The starting design was a helical minibinder of 81 residues that lay with its first helix and the following loop against zebrafish EEF1A lysine methyltransferase 1.

Target sequence: MSQFWYSEETASRLAEELLQQAGEHGRIACLSAPSVYQKLKQLESVRSDGVSAVLLEFDRRFAAYGDEFVFYDYNNPLCLPEDLLPQSFDIVIADPPYLSEECLSKVTLTVKHLTKGKILLCTGAIMEEHAGKLLDLKMCSFLPRHNHNLANEFRCYVNYESRLLS

Starting binder: SSKYDGLSRAERRTELLWDALNEVGGLRYLPQMTLDQLYENRREYDKVLRAAERSGDAVLIAIARAGFADLEEEVAYREAQ

Modelled complex:
């Protein structure tokens, strides 16, 4: 229903990528990416792989998703519940709310704290240089789409080999 | 017909909640919208709001109303520019 979240095809592709990279019994952190989190939860009813996901978001209305919601303010990037153990997520997907080096720098601290190693960043094409410098990410050939054209073109960036996004 | 037709009461409540939260998640894109896109979003969100109100679920209604109010505030701001 949201006309500005990722398209159904994009949300499905990102959810599939996350499930593949996390592996059986893996853990996924969705940092400011509620549409992908929702897709993962929709798929949960037909899966038996034991994969779990956490949604980190600023808007407390997302607490209505349940116990997997974690309030997150990128201005306090390491202020996290103690039960969110460092390096405990097989993959982190991040969709920073602003297209600026300042926001990405702060989100980087959170991402590096949470991930065991794998990172999937969805942000503006104009952020490519910063994504490389801050997180050693490379742009994928897959072009994420929102339900409406946004003013800024978006890209996916990863630090691992992805078949689904290349 | 409604995407909610044929769902059980519990399934419909879940889908409505997820649709309302999708609209909340879309609010971060407001700076990138044209005024015409804002009007289109208001029309689409109104459908979710009306469905939430028909459900009688107080939590769902509160989420849907708060999100719609945020969208209306942005529309009013942009119309005043």
């Amino acid at each position: 229903m949201s006309q500005f979240w990722y398209s159904e095809e994009t949300a499905s592709r990102l959810a599939e990528e996350l499930l593949q990279q996390a592996g059986e019994h893996g853990r996924i952190a969705c940092l400011s990416a509620p549409s992908v989190y929702q897709k993962l939860k929709q798929l949960e009813s037909v899966r038996s792989d034991g994969v779990s996901a956490v949604l980190l978001e600023f808007d407390r209305r997302f607490a209505a998703y349940g116990d997997e919601f974690v309030f997150y303010d990128y201005n306090n990037p390491l202020c996290l519940p103690e039960d969110l153990l460092p390096q405990s997520f097989d993959i982190v997907i991040a969709d920073p709310p602003y297209l600026s080096e300042e926001c990405l720098s702060k989100v980087t601290l959170t991402v590096k704290h949470l991930t065991k190693g794998k990172i999937l960043l969805c942000t503006g094409a104009i952020m490519e240089e910063h994504a490389g410098k801050l997180l050693d990410l490379k742009m994928c050939s897959f072009l994420p789409r929102h339900n409406h054209n946004l003013a800024n073109e978006f890209r996916c960036y990863v630090n691992y080999e992805s078949r689904l996004l290349s | 017909s409604s995407k909610y037709d044929g769902l059980s009461r519990a399934e419909r409540r879940t889908e409505l909640l997820w649709d309302a939260l999708n609209e909340v998640g879309g609010l971060r894109y407001l700076p990138q919208m044209t005024l015409d896109q804002l009007y289109e979003n208001r029309r689409e969100y109104d459908k979710v709001l009306r469905a939430a109100e028909r459900s009688g679920d107080a939590v769902l209604i509160a989420i849907a109303r708060a999100g719609f109010a945020d969208l209306e505030e942005e529309v009013a701001y942009r119309e005043a520019q």

All structures were computed, and each effect came from comparing predicted interfaces rather than from measurement.

On binder helix 1, L17, W18, L21 and V24 covered a target patch including Q38, R61, F62, A64 and Y65. In the binder's loop, R28 formed a salt bridge with target D95, while Y29 and M33 rested on target F4. From helix 3, binder D70 paired with target R61.

The first step, G25→F in helix 1, made predicted affinity fall sharply. The glycine backbone had hydrogen-bonded to target W5, and with phenylalanine the binder could not be placed reliably. There may have been no room for a ring so close to the target.

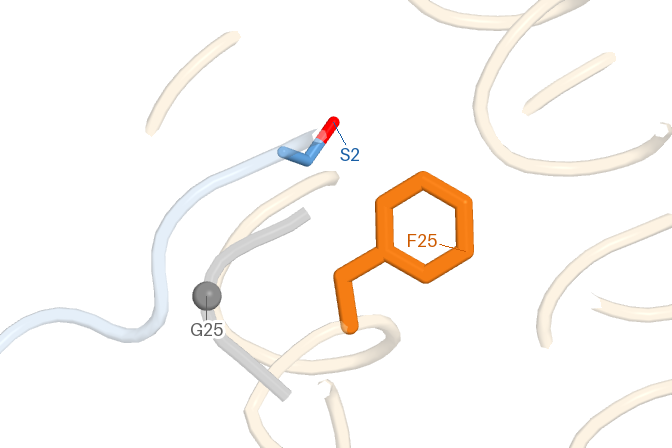
G25→F near target S2, with the old binder overlaid on the new pose, the old residue gray, the new one orange and the target blue. Each close-up shows one of several predicted models, with close polar atoms joined by dashes; some don't hold up in repeat predictions, and the text doesn't count them.

V24→E + R28→E was expected to make binding much weaker. Binder V24 had touched target D59, R61 and F62, and R28 had paired with target D95; afterwards no convincing complex emerged. Placing carboxylates beside target aspartates plausibly caused repulsion, though neither substitution was tested alone.

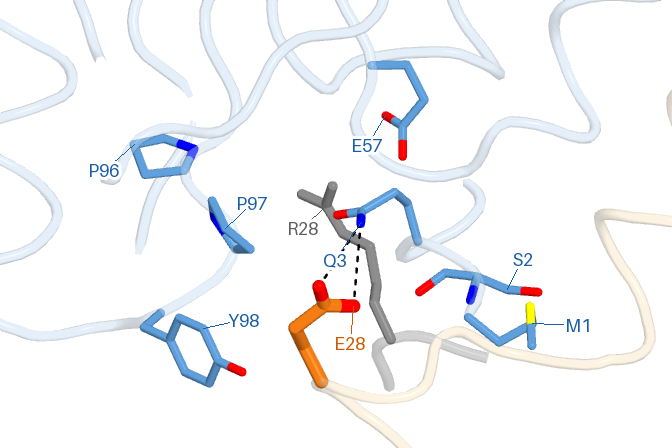
R28→E with target M1, S2, Q3, E57 and P96 to Y98.

Y4→V + W18→Y + N22→Y probably made no real difference to predicted binding. In a different pose, binder V4 reached target K39, Y18 kept target Q38 but exchanged K41 and Y65 for W5, and Y22 lay against target Q3 to W5, P34 and F62. New packing may have offset the lost hydrogen bonds to target W5 and Q38.

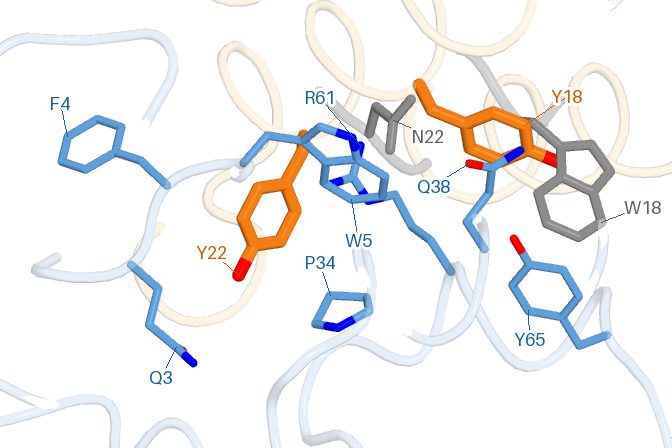
N22→Y and W18→Y among target Q3 to W5, P34, Q38, R61 and Y65.

Modelled binding after Q32→L, in the loop, was on par with that of the starting design. Glutamine had bonded to the backbone of target A151 and N152; leucine kept a backbone link to A151 and settled among target L99, L150 and F154. Helix 1 meanwhile lost backbone bonds to target Q38 and W5, perhaps cancelling the hydrophobic gain.

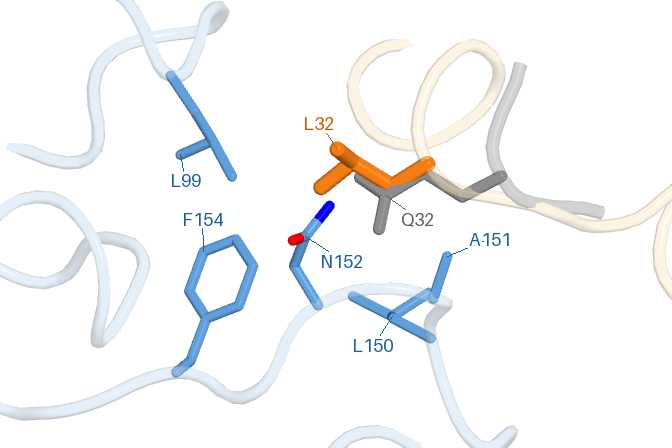
Q32→L beside target L99, L150, A151, N152 and F154.

The modelled complex suggested that Y29→V greatly loosened binding. The loop tyrosine had lain against target F4, H146 and L150, and with valine the binder's position became uncertain. A short, branched side chain presumably could not span that surface.

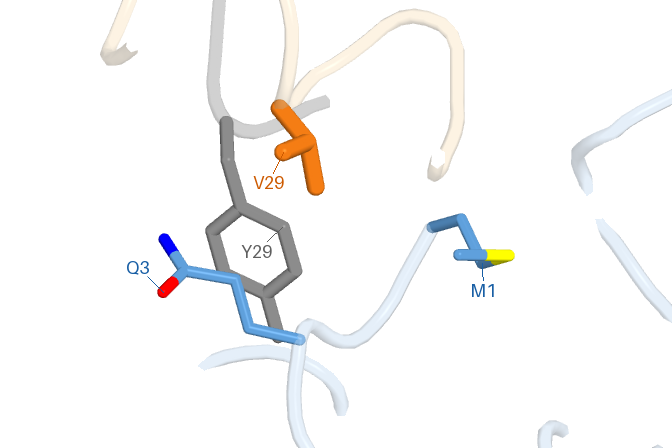
Y29→V with target M1 and Q3, the old binder overlaid on the new pose.

With N22→W + Y29→S + N41→T, computed affinity decreased steeply. Binder N22 had bonded to target W5 and Q38, while Y29 and, from helix 2, N41 had touched target F4. No dependable pose remained. Losing the tyrosine ring again was a plausible cause, but the substitutions could not be separated.

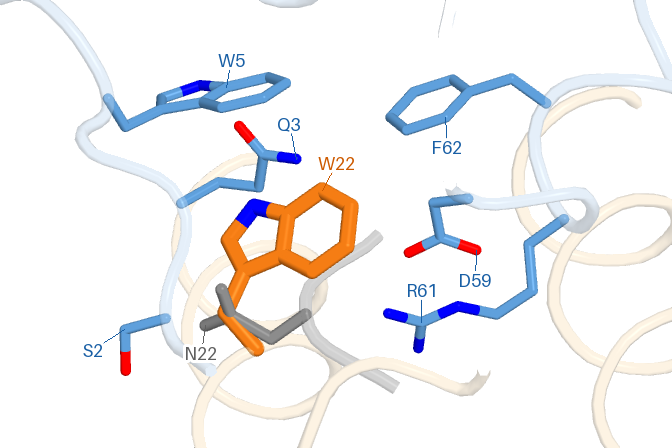
N22→W with target S2, Q3, W5, D59, R61 and F62, the old binder overlaid on the new pose.

For D19→F, predicted affinity stayed level. This helix 1 aspartate had only grazed target M1, whereas the ring packed against it. Covering a probably mobile chain end seemed to be worth little.

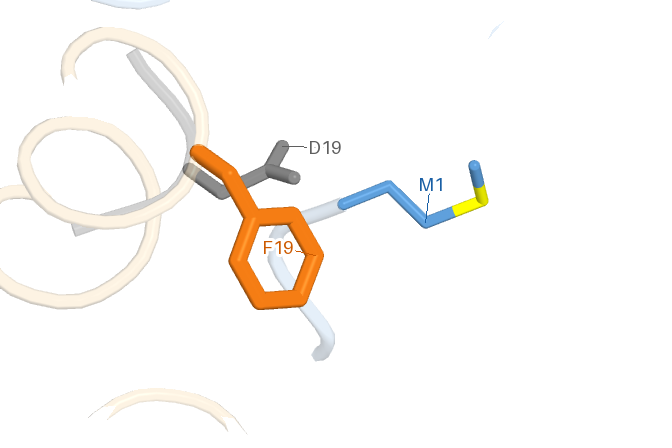
D19→F next to target M1.

There was reason to expect much weaker binding from N22→L + A66→W. Leucine could not reproduce the side-chain hydrogen bond from binder N22 to target Q38, and tryptophan added bulk where helix 3 had just brushed target R61. Either might explain why the binder no longer docked convincingly.

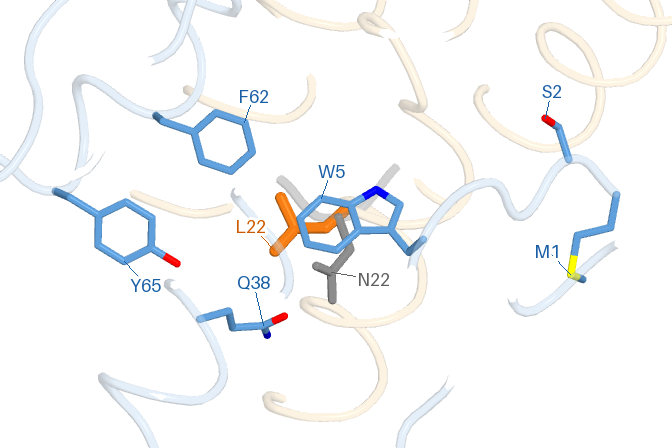
N22→L with target M1, S2, W5, Q38, F62 and Y65.

G67→Q was predicted to impair binding severely. This helix 3 glycine had made only glancing contact with target R61, yet glutamine left no trustworthy pose. So slight a contact did not explain the loss, although crowding was possible. The starting design remained the best design so far.

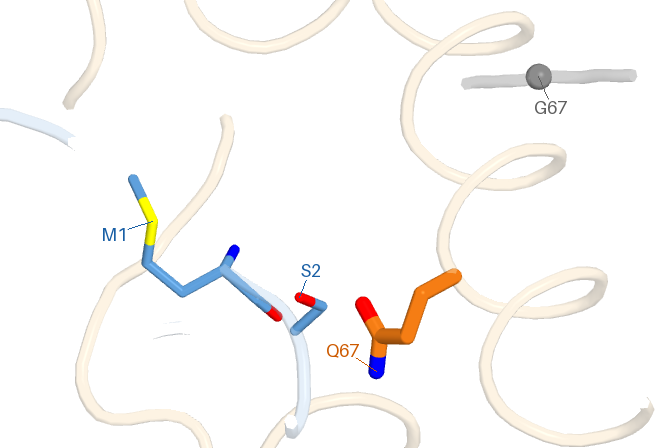
G67→Q with target M1 and S2, the old binder overlaid on the new pose.

After W18→D + E23→Y + E44→Q, modelled binding was far better than that of the best design so far, and all three were carried forward. Binder D18 kept the backbone bond to target Q38 and replaced tryptophan's packing with a hydrogen bond to target Y65, whose hydroxyl suits a carboxylate. Binder position 23 left target S2 to skim W5, and position 44, on helix 2, moved from target Q3 to M1. Binder L17 also gained target Y65. A closer fit there may have helped, but no substitution could be credited alone.

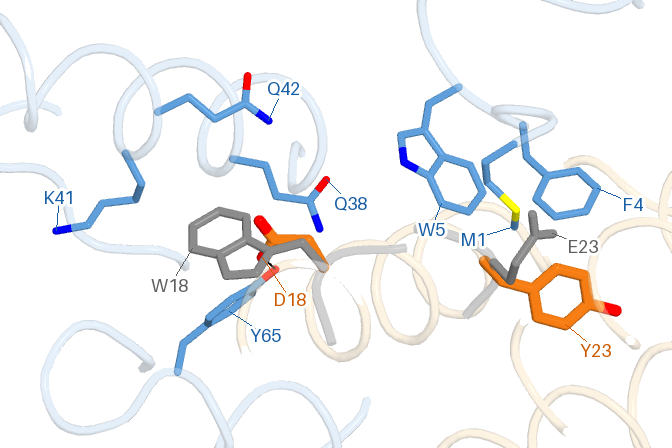
W18→D and E23→Y with target M1, F4, W5, Q38, K41, Q42 and Y65.

On this new background, the model suggested that N22→Q + N41→M left binding essentially unchanged. The longer binder Q22 added hydrogen bonds to target Q38 and the S2 backbone, while M41 traded a bond to target H148 for packing on F4. The binder's loop lost bonds to target S32 and D95, possibly balancing the gains.

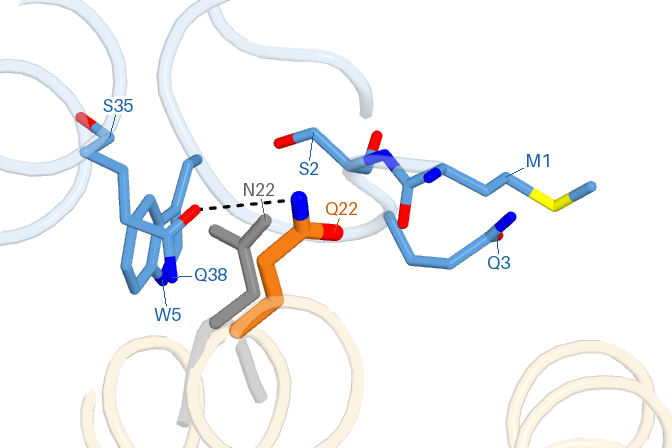
N22→Q with target M1 to Q3, W5, S35 and Q38.

With N22→E, computed affinity probably decreased, and the substitution was dropped. Glutamate touched target S2, W5 and Q38 and bonded to W5 through its side chain instead of its backbone. The same loop bonds were lost as in the previous step, this time without glutamine's bond to target Q38, which hinted that a neutral amide suited the site better.

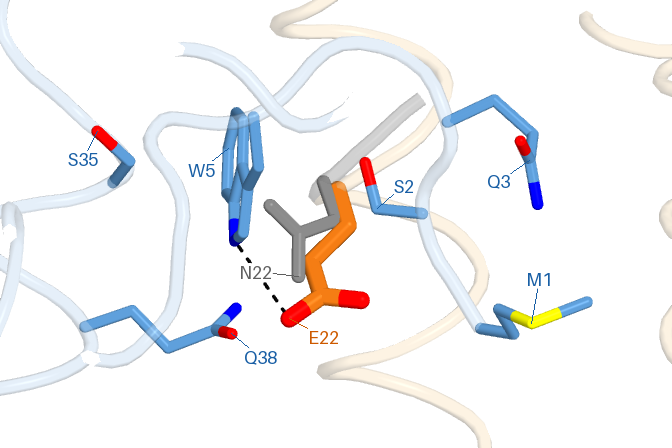
N22→E with target M1 to Q3, W5, S35 and Q38.

For A20→V + N22→Q, predicted affinity rose, and both were kept. The pose shifted: binder Q22 packed against target W5 and Q38 and bonded to Q38, whereas asparagine had offered a backbone bond to W5. Binder Y23 gained target S2, although L21 and V24 gave up some packing. Position 20 on helix 1 had no steady target contact before or after, so any effect of valine was presumably indirect. Glutamine had brought no gain alongside N41→M, so the credit stayed with the pair.

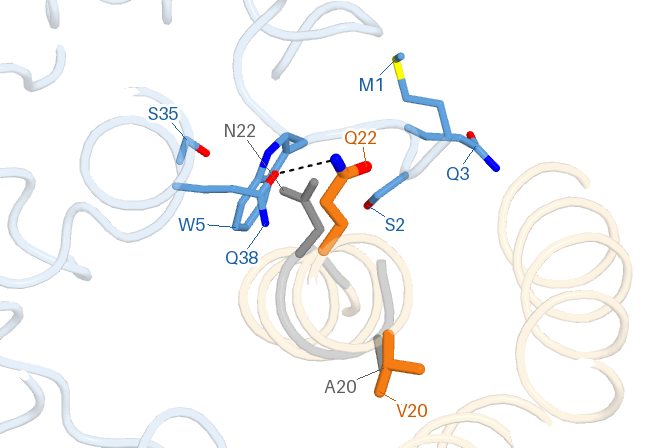
N22→Q and A20→V with target M1 to Q3, W5, S35 and Q38.

G26→S + N41→M was expected to make binding neither stronger nor weaker, and was not retained. At the end of helix 1, serine turned a faint contact with target S2 into a hydrogen bond, while methionine, like asparagine, hardly reached target Q3. A bond so near the chain end may have gained little over one to water.

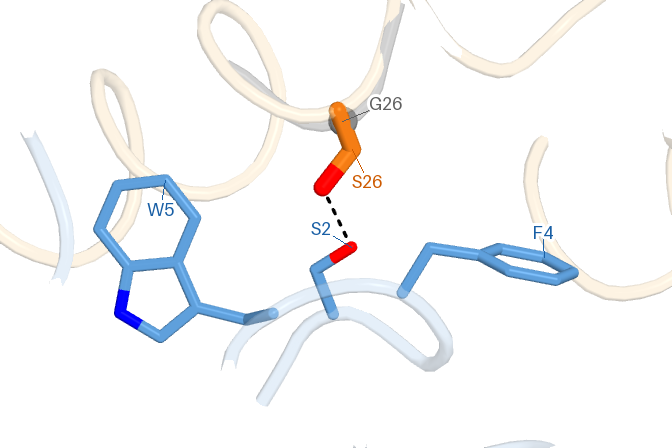
G26→S near target S2, F4 and W5.

A66→S was predicted to improve binding and joined the best design so far. Alanine had scarcely met target R61, whereas serine hydrogen-bonded to it through both backbone and hydroxyl. A small polar group apparently fitted this spot on helix 3, consistent with the poor showing of the earlier pair containing tryptophan.

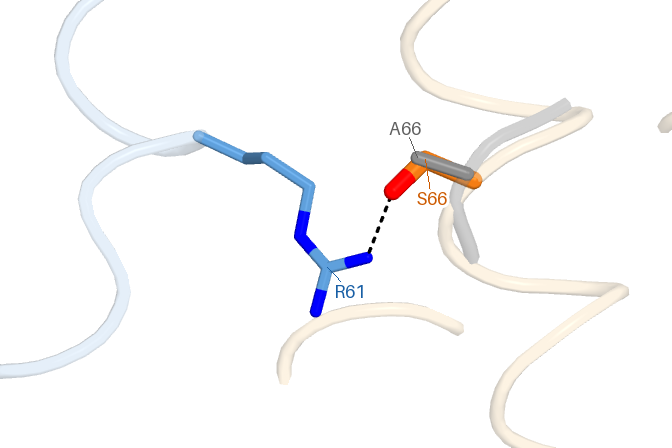
A66→S beside target R61.

Modelled binding after Q32→L + N41→Q matched that of the best design so far, so neither was adopted. Binder position 32 now made no lasting contact with either side chain. Q41 bonded to target S2 and Q3, which asparagine had at most brushed, but binder Q22 lost its bond to target Q38 and R28 left target P97, perhaps an even trade.

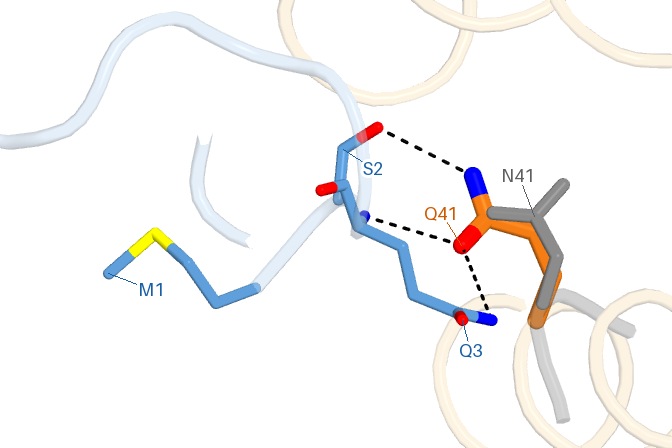
N41→Q with target M1, S2 and Q3.

The best design overall carried W18→D + A20→V + N22→Q + E23→Y + E44→Q + A66→S. Its interface was confidently modelled, and it was predicted to bind far better than the start.

Final binder: SSKYDGLSRAERRTELLDDVLQYVGGLRYLPQMTLDQLYENRRQYDKVLRAAERSGDAVLIAIARSGFADLEEEVAYREAQ

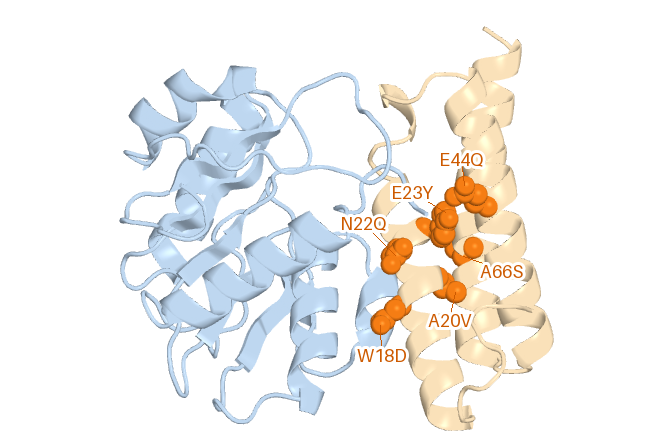
The final complex, with the target pale blue, the binder pale orange and side chains that differ from the start as orange spheres.

Taken together, the predictions favored a first helix with hydrophobic L17, L21 and V24 over target R61, F62 and Y65, edged by hydrogen-bonding residues: aspartate at 18 for target Q38, Q42 and Y65, and glutamine at 22 for target Q38, resting on W5. These two, like binder V20, Y23 and Q44, were supported only in combination. Target F4 appeared to want an aromatic ring at binder position 29 with M33 alongside, and target R61 was best held from helix 3 by nonpolar I63, a small hydroxyl at 66 and acidic D70.

The predictions argued against large side chains at binder glycines 25 and 67, a small one at 29, acids at 24 and 28 together, leucine at 22 with tryptophan at 66, and probably an acid at 22. Extra contacts with the target's first three residues generally brought no predicted gain.